# HIT domain-containing protein (Archaea): minibinder variants

Target, HIT domain-containing protein: MTECTFCELIKRKANVLFENEKISLMLSPEPATPGHLIILPKKHATILEQVPDYTVKEMFIHANKASTALFETLGAQGTNILIQNGEPSGQRHNHVMLHIIPRFENDKLNLGWQPKKISEDEMSTVELKIKQETGAVGSFEKEKEKPIEITKPKEITKEDYRVKHLKRIP

Starting minibinder: QHFKSLEELLEEYLESESYEMAAALLFIAAFFAADDGNSSFDIKALKKLKKKADKQGDGDVKKRFERAFKLLEKASQ

In silico complex, binder last:
Amino acid sequence: MTECTFCELIKRKANVLFENEKISLMLSPEPATPGHLIILPKKHATILEQVPDYTVKEMFIHANKASTALFETLGAQGTNILIQNGEPSGQRHNHVMLHIIPRFENDKLNLGWQPKKISEDEMSTVELKIKQETGAVGSFEKEKEKPIEITKPKEITKEDYRVKHLKRIP
Amino acid sequence: QHFKSLEELLEEYLESESYEMAAALLFIAAFFAADDGNSSFDIKALKKLKKKADKQGDGDVKKRFERAFKLLEKASQ
């Protein structure tokens, strides 16, 4: 009988700092930095897509509070809050978890990436594919908003209008 | 492999003189217990650990543990 290690940790309340009916907040048994916390749904799920929306909400609300506490208690200089869905993203266990990783100067953890240059043709092709498959999510695409945003700064603001009225210089 | 309660984690950090980690873990646990109004921690064991921390730590350690204990006592009422 193959058992999920983290289901067993949840059941036994191992490393648990807090739990409620939906989630467990633990000190990670495999920390990236000292104070690395994880939040798991109590009901086994492999990836975030499988977790009910209410539980996802609980996980992120608690992660935000835990992150704040890490700043206040351990003097974290930053935090990473992340989920890894699937092996290529670095997921190491078949139980989804929300990582809260405190960061310290020179902590040797590298989660950065080198931005890649993508041609305008490639970007446009990708944009069209995303719009075609998702339909209603076009409002989240940056390129559409970027050109329109540049045009907006030319419009007269309330501040500009107010200054003109007050000064009224010939 | 090893199943460690909050109390066991705190004891290990105190014995290794990792006072900041011990205080941080206790505060985080106490904060969420107070926020939810729910606590399952062994208060007697935690008071014993506080006495150990008071003996070993400096004034900052004592203040951090006191702060966490006030939250924990509020949650366990």

Every structure and every binding effect described on this page was computed, not measured.

## 1. p.Phe3Tyr + p.Leu9Arg + p.Ala29Ile + p.Asp35Leu

The variant p.Phe3Tyr + p.Leu9Arg + p.Ala29Ile + p.Asp35Leu, built on the starting design as the parent, came out far behind in the prediction, and the parent was kept. In the parent, Phe3 in the N-terminal loop covered target Glu8, Leu9, Arg12 and Ala14; Tyr3 kept only Leu9. On helix 1, Leu9 had rested against target Asn15 and Leu27, while Arg9 hydrogen-bonded to Asn15 and still touched Leu27. On helix 2, residue 29 stayed against target Leu17, but Asp35 gave up its salt bridge with target Lys65 when it became Leu, which lay against Lys65 and Leu166 instead. The backbone hydrogen bond between binder Lys4 and target Asn15 also disappeared, and binder Leu6 gained contact with target Leu17. Losing the charge pair at Lys65 may have contributed, but the four mutations were not separated.

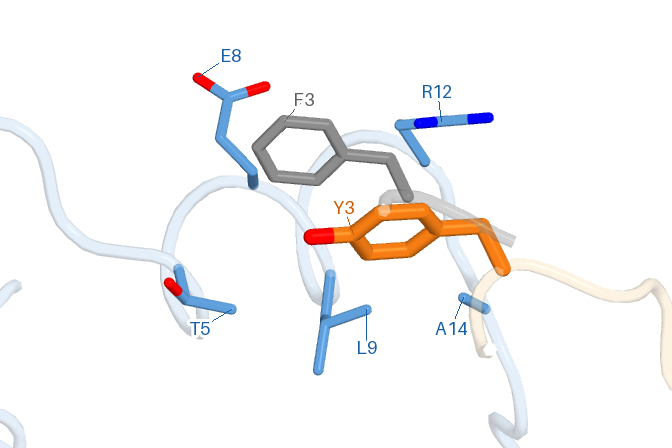
Close-up of p.Phe3Tyr, with the old side chain in gray, the new one in orange and target residues Thr5, Glu8, Leu9, Arg12 and Ala14 in blue. Only one of the repeated predictions is pictured each time, with dashes for its possible hydrogen bonds; the discussion ignores those that don't recur across predictions.

## 2. p.Phe3Leu

On its own, p.Phe3Leu was expected to reduce affinity, so the parent stayed the starting design. Phe3 sat in the loop ahead of helix 1, against target Glu8, Leu9, Arg12 and Ala14. Leu3 held on to Leu9 and Ala14 but no longer reached Glu8 or Arg12. The likely reason is size: leucine is smaller than phenylalanine and covers less of this patch.

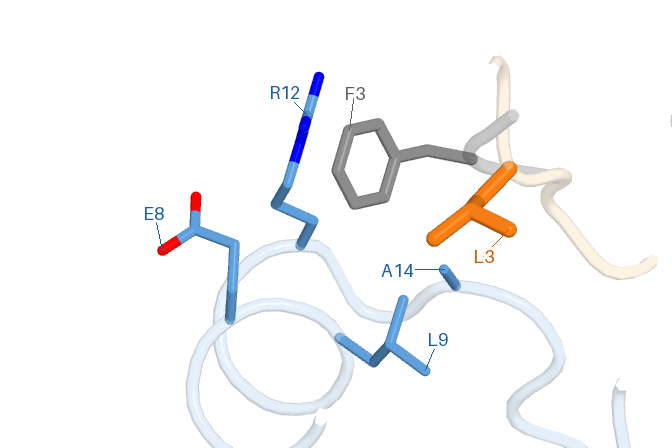
Close-up of p.Phe3Leu beside target residues Glu8, Leu9, Arg12 and Ala14.

## 3. p.Leu25Ile

For p.Leu25Ile, the predicted effect was close to neutral, and the parent did not change. Residue 25 is on helix 2, where Leu25 nestled against target Leu17 and Leu27. Ile25 touched the same two residues. That fits the chemistry, since leucine and isoleucine are similar in size and equally greasy.

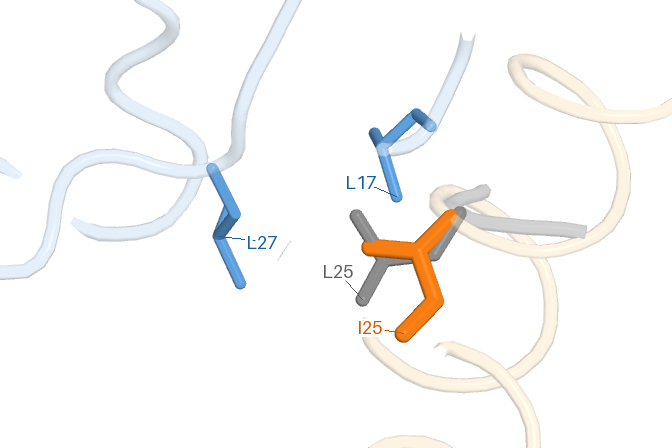
Close-up of p.Leu25Ile beside target residues Leu17 and Leu27.

## 4. p.Arg67Asn

The variant p.Arg67Asn finished level with its parent in the prediction and was not carried forward. Arg67, on helix 4, had formed a salt bridge with target Glu72. Asn67 is uncharged and shorter, and it made no lasting contact with the target. The pairing with Glu72 therefore seems to have added little to the predicted binding.

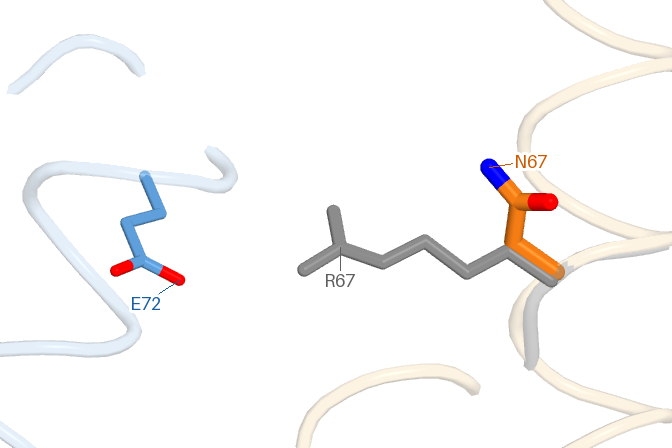
Close-up of p.Arg67Asn beside target residue Glu72.

## 5. p.Tyr13Trp

A single mutation, p.Tyr13Trp, was expected to reduce affinity strongly; the parent was retained. Tyr13 lies on helix 1 and had only grazed target Leu27. With Trp13, the model could not place the binder on the target with confidence, so there are no new contacts to compare. Tryptophan's extra bulk may not be accommodated here, though that remains a guess.

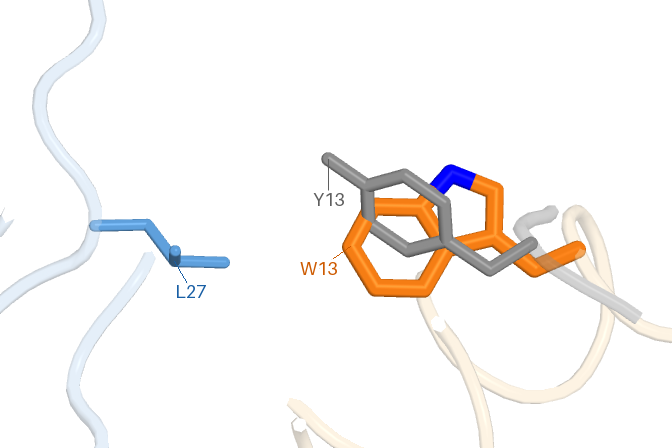
Close-up of p.Tyr13Trp beside target residue Leu27.

## 6. p.Leu10Ile

With p.Leu10Ile, the variant came out ahead in the prediction and became the new parent. Residue 10 is on helix 1, and neither Leu10 nor Ile10 had a lasting contact with the target. The interface contacts therefore do not explain the gain. An effect on the binder's own packing is possible, but nothing here shows it.

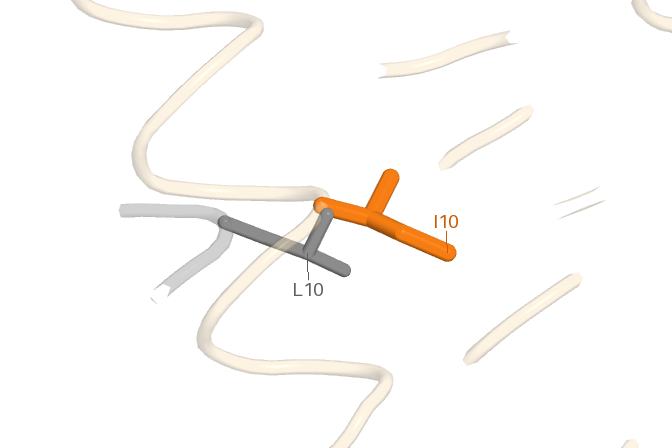
Close-up of p.Leu10Ile, where no target residue is close enough to be drawn.

## 7. p.Phe31Arg

Replacing a ring with a charge, p.Phe31Arg had a predicted effect of roughly zero, and the parent with Ile10 remained in place. Phe31, on helix 2, had lain against target Lys65. Arg31 left that contact and formed a salt bridge with target Glu72. One plausible reading is that the new charge pair made up for the lost aromatic contact.

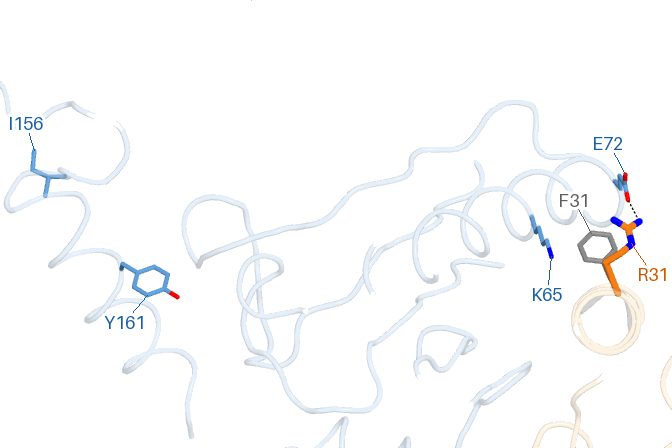
Close-up of p.Phe31Arg beside target residues Lys65, Glu72, Ile156 and Tyr161.

## 8. p.Leu25Val + p.Asn38Phe + p.Ala75Ile

The combination p.Leu25Val + p.Asn38Phe + p.Ala75Ile came out behind in the prediction, so the parent was unchanged. On helix 2, Leu25 had been snug against target Leu17 and Leu27; Val25 made only marginal contact with them. In the loop after that helix, Asn38 had brushed target Glu19, whereas Phe38 lay firmly against Glu19 and Asn20. Residue 75, on helix 4, was away from the target both before and after. Binder Arg67 also lost its salt bridge with target Glu72, a pairing that had already proved dispensable in an earlier parent. The smaller valine may be part of the cause, but the mutations were not tested apart.

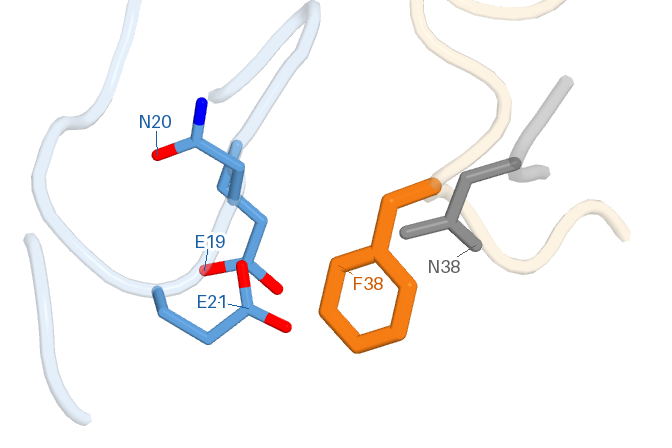
Close-up of p.Asn38Phe beside target residues Glu19, Asn20 and Glu21.

## 9. p.Gln1Met + p.Asp35Val + p.Lys74Glu + p.Ala75Lys

For p.Gln1Met + p.Asp35Val + p.Lys74Glu + p.Ala75Lys, the predicted effect was negative, and the parent was kept. Gln1, at the start of the N-terminal loop, had no lasting contact; Met1 settled against target Thr5, Leu9 and Pro29. On helix 2, Asp35 had formed a salt bridge with target Lys65, and Val35 could only lie against it. Residues 74 and 75 on helix 4 did not engage the target in either version. An uncharged side chain facing Lys65 is a reasonable suspect, although the bundle does not prove it.

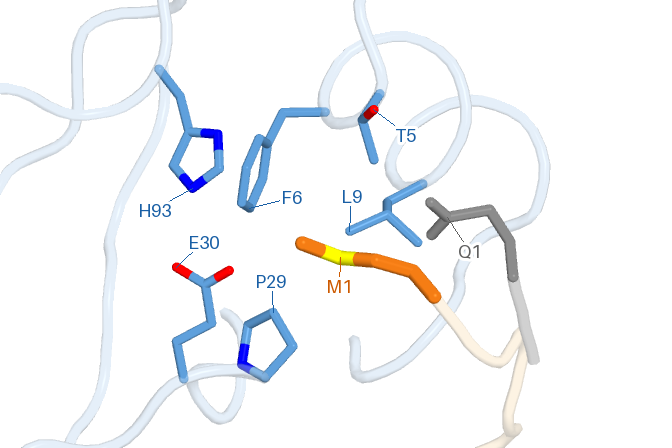
Close-up of p.Gln1Met beside target residues Thr5, Phe6, Leu9, Pro29, Glu30 and His93.

## 10. p.Phe27Tyr + p.Lys52Arg + p.Arg64Ile

The variant p.Phe27Tyr + p.Lys52Arg + p.Arg64Ile was expected to enhance affinity and was adopted as the parent. On helix 2, Phe27 had touched target Thr73; Tyr27 kept that contact, added Ala69 and hydrogen-bonded to Glu72. On helix 4, Arg64 had used its side chain to hydrogen-bond to the backbone of target Thr73, while Ile64 rested against the same residue. Residue 52, on helix 3, had no lasting target contact as Lys or as Arg. Tyrosine's hydroxyl gives the ring a polar group to offer Glu72, which may have helped, but the contributions of the three mutations remain unresolved.

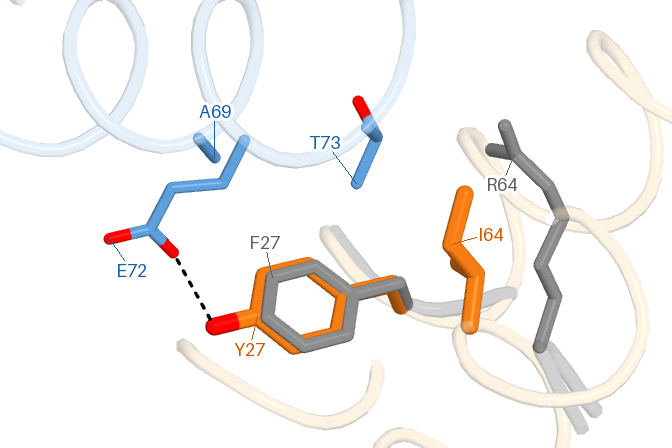
Close-up of p.Phe27Tyr and p.Arg64Ile beside target residues Ala69, Glu72 and Thr73.

## 11. p.Lys4Arg + p.Leu9Gln + p.Ile28Met + p.Ser40Lys

Together, p.Lys4Arg + p.Leu9Gln + p.Ile28Met + p.Ser40Lys were expected to reduce affinity by a wide margin, and the parent from the previous trial stayed. In the N-terminal loop, Arg4 preserved the backbone-to-backbone hydrogen bond that Lys4 had made with target Asn15. On helix 1, Leu9 had lain against target Asn15; Gln9 did too, and added a hydrogen bond. On helix 2, Ile28 had contacted target Leu17 and Ala69, but Met28 moved to Leu70. Residue 40, in the loop after helix 2, remained against target Glu19. The shift at residue 28 away from Leu17 may have mattered, yet no single mutation can be blamed.

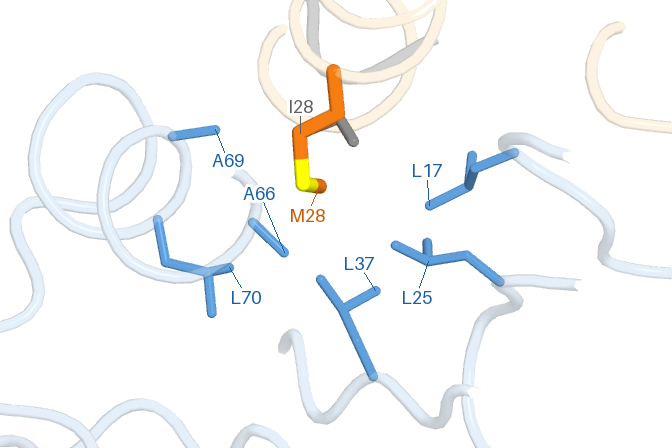
Close-up of p.Ile28Met beside target residues Leu17, Leu25, Leu37, Ala66, Ala69 and Leu70.

## 12. p.His2Tyr + p.Lys4Tyr + p.Phe32Leu + p.Gln56Lys

The four-part variant p.His2Tyr + p.Lys4Tyr + p.Phe32Leu + p.Gln56Lys came out ahead in the prediction and replaced the parent. In the N-terminal loop, His2 had lacked a lasting contact, whereas Tyr2 lay against target Leu9, Ala14 and Pro29. Lys4 had shared a backbone hydrogen bond with target Asn15; Tyr4 instead hydrogen-bonded to Arg12 and covered Arg12 and Ala14. Neighboring Phe3 took over the backbone hydrogen bonding to Asn15 while moving off Arg12 and Ala14.

On helix 2, Leu32 kept target Phe18, Leu25 and Lys65 but gave up the His62 and Ala66 contacts of Phe32, and binder Ile28 gained target Leu37. Residue 56, on helix 3, stayed clear of the target. The added aromatic surface in the loop is a plausible source of the gain, though it was not isolated.

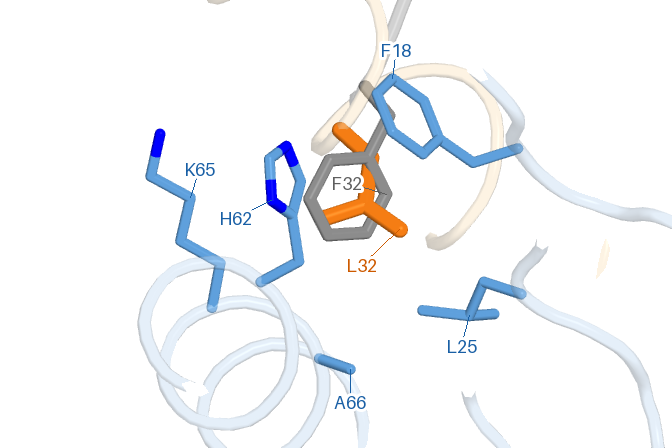
Close-up of p.Phe32Leu beside target residues Phe18, Leu25, His62, Lys65 and Ala66.

## 13. p.Leu25Ile + p.Asn38Ile + p.Asp60Phe

With p.Leu25Ile + p.Asn38Ile + p.Asp60Phe, the prediction showed no real change, and the parent from the previous trial was kept. Ile25 on helix 2 again matched Leu25 against target Leu17 and Leu27. Asn38, in the following loop, had no lasting contact; Ile38 gained a backbone-to-backbone hydrogen bond with target Glu19 and lay against Glu19 and Asn20. On helix 4, Asp60 had been idle, and Phe60 reached target Thr73. Elsewhere, binder Asp36 hydrogen-bonded to target Asn20 but came near the like charge of target Glu58, and binder Leu32 lost target Leu25. These drawbacks may have offset the new contacts.

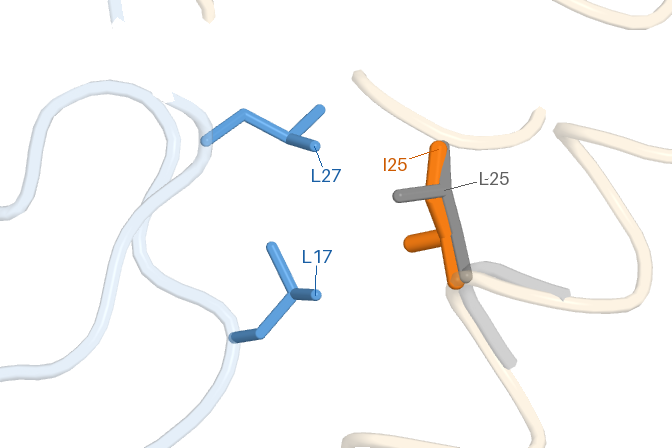
Close-up of p.Leu25Ile beside target residues Leu17 and Leu27.

## 14. p.Ala24Gly + p.Phe31Trp + p.Ala33Arg + p.Ser39Phe

The variant p.Ala24Gly + p.Phe31Trp + p.Ala33Arg + p.Ser39Phe was expected to reduce affinity, leaving the parent as it was. On helix 2, Ala24 had sat against target Thr73 and Leu74, which Gly24 scarcely reached. Phe31 had contacted target Lys65; Trp31 kept it, added Ala69, and hydrogen-bonded through its side chain to the backbone of Lys65. Ala33 had skimmed target Phe18, while the side chain of Arg33 hydrogen-bonded to the backbone of target Leu17. Phe39, in the loop, gained target Glu19 where Ser39 had nothing lasting, and binder Ile28 picked up target Ala69. More contacts did not mean a better prediction here; glycine's tendency to loosen helices is one possible reason.

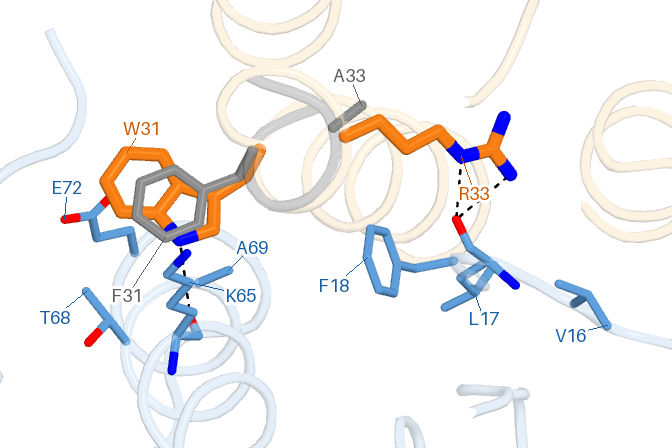
Close-up of p.Phe31Trp and p.Ala33Arg beside target residues Val16, Leu17, Phe18, Lys65, Thr68, Ala69 and Glu72.

## 15. p.Tyr13Ala + p.Ala24Glu + p.Leu25Ile

A strongly negative effect was predicted for p.Tyr13Ala + p.Ala24Glu + p.Leu25Ile, and the parent held. On helix 1, Tyr13 had lain against target Leu27, a contact that Ala13 lost. On helix 2, Glu24 still touched target Thr73 and Leu74 as Ala24 had, while Ile25 kept target Leu27 but not Leu17. Binder Met21 lost target Leu74, and binder Phe31 gained Ala69. Since Leu25Ile alone had been neutral in an earlier parent, the missing ring at residue 13 or the charge at residue 24 is the likelier cause; the trial cannot say which.

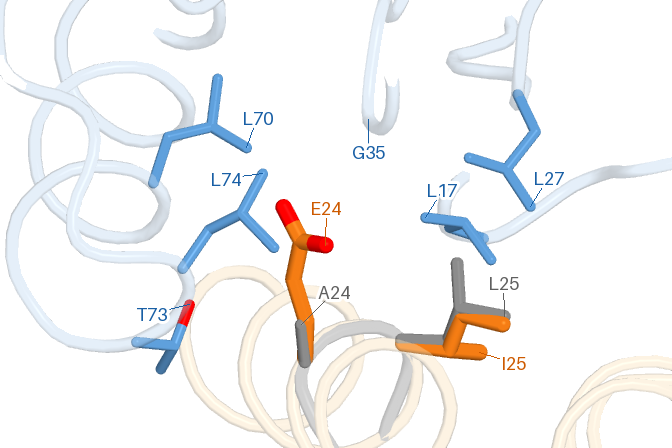
Close-up of p.Ala24Glu and p.Leu25Ile beside target residues Leu17, Leu27, Gly35, Leu70, Thr73 and Leu74.

## 16. p.Leu25Asn + p.Ala29Pro + p.Arg67Gln

The variant p.Leu25Asn + p.Ala29Pro + p.Arg67Gln was predicted to bind about as well as its parent, which was therefore kept. On helix 2, Asn25 had only slight contact with target Leu17 and Leu27, where Leu25 had been close against both. Pro29 still met target Leu17, as Ala29 had. On helix 4, Arg67 had merely skimmed target Glu72, and Gln67 had no lasting contact. Binder Phe3 gained target Asn15, Val16 and Leu17, while Tyr2 lost Pro29, Leu9 lost Asn15 and Tyr13 lost Leu27. The new Phe3 contacts may have balanced the losses, but the contacts do not settle it.

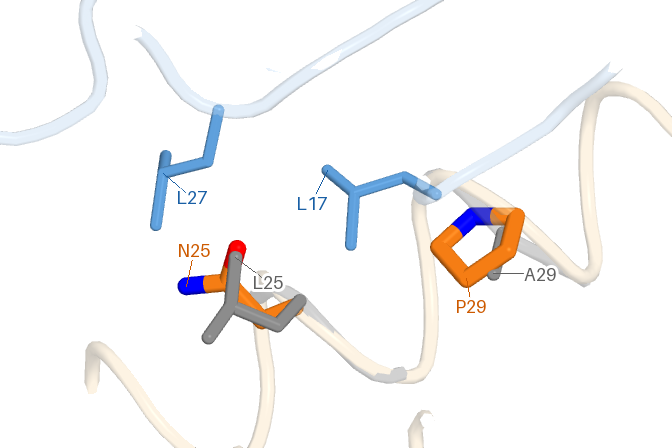
Close-up of p.Leu25Asn and p.Ala29Pro beside target residues Leu17 and Leu27.

## 17. p.Ala33Ser

Alone, p.Ala33Ser left the prediction essentially unchanged, and the parent was kept. Residue 33 is on helix 2, and both Ala33 and Ser33 made only fleeting contact with target Phe18. Binder Asp35 lost some of its contact with target Lys65. A small side chain was exchanged for another small one at the margin of the interface, which fits the flat result.

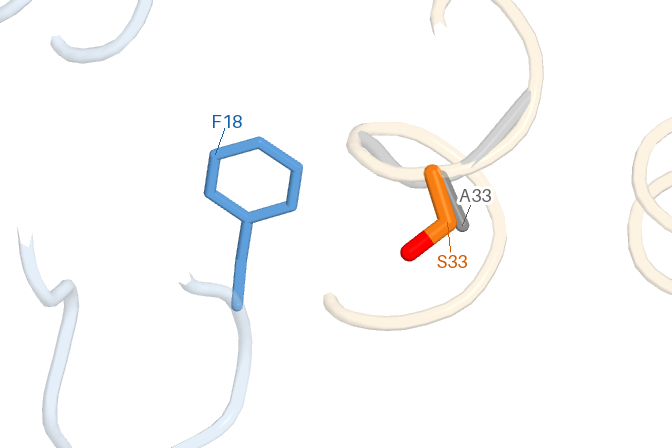
Close-up of p.Ala33Ser beside target residue Phe18.

## 18. p.Phe3Tyr + p.Tyr13Phe + p.Ser16Lys

The variant p.Phe3Tyr + p.Tyr13Phe + p.Ser16Lys came out even with its parent in the prediction and was not adopted. In the N-terminal loop, Tyr3 kept the hydrogen bonds that the backbone of Phe3 had made with target Asn15. On helix 1, Phe13 lay against target Leu27 just as Tyr13 had, and residue 16 had no lasting contact in either form. Both swaps at the interface kept an aromatic ring, which probably explains why so little changed.

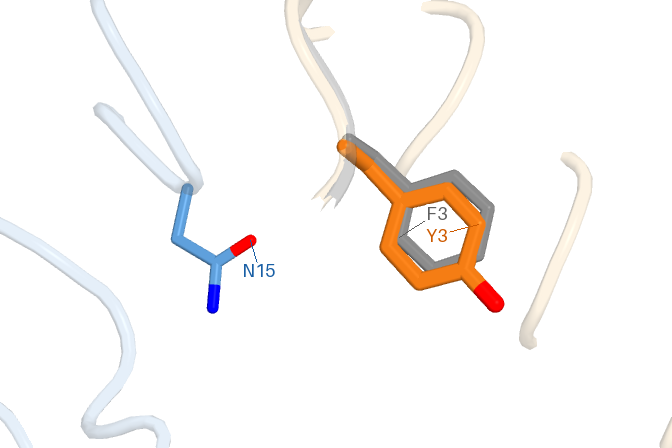
Close-up of p.Phe3Tyr beside target residue Asn15.

## Best design

The best-ranked design was the variant from trial 12. Relative to the start, it carries p.His2Tyr + p.Lys4Tyr + p.Leu10Ile + p.Phe27Tyr + p.Phe32Leu + p.Lys52Arg + p.Gln56Lys + p.Arg64Ile, and its predicted affinity is far better.

Final minibinder: QYFYSLEELIEEYLESESYEMAAALLYIAAFLAADDGNSSFDIKALKKLKKRADKKGDGDVKKIFERAFKLLEKASQ

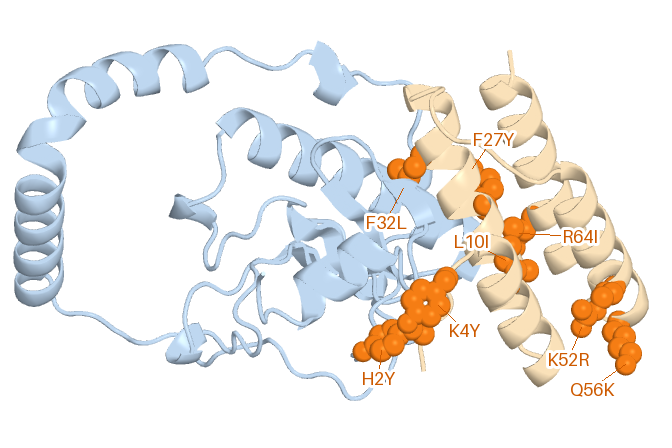
The whole final complex, with the target in pale blue, the binder in pale orange and the side chains that differ from the start as orange spheres.

## What this target wants from a binder

The predictions favor a binder that meets the target with its N-terminal loop, one face of helix 1, most of helix 2 and a small part of helix 4.

In the loop, they favor aromatic residues at 2, 3 and 4, near target Leu9, Arg12, Ala14, Asn15 and Pro29. Leucine at 3 was worse when tested alone, while tyrosine there was tolerated in the final parent. The benefit of Tyr2 and Tyr4 was seen only in a bundle.

On helix 1, a greasy Leu9 looks preferable: Arg and Gln appeared only in variants that fell far behind, though always with other mutations. Position 13 seems to want a tyrosine or phenylalanine against target Leu27. Tryptophan alone was strongly unfavorable, and alanine was part of a poor bundle. Ile10 helped without touching the target.

On helix 2, the predictions favor a small Ala24, a tyrosine at 27 near target Glu72, and an acidic residue at 35 facing target Lys65. Support for all three comes from bundles. Position 25 is forgiving: isoleucine was neutral alone, and even asparagine was tolerated in combination. Position 31 accepted either a ring or an arginine.

On helix 4, Ile64 suits target Thr73 in the best design, while a salt bridge from residue 67 to target Glu72 appears dispensable.

The main things to avoid, on these predictions, are excess bulk at 13, loss of the ring at 3, and uncharged replacements for Asp35. Adding contacts for their own sake is also a poor guide, since several variants gained them without any predicted benefit.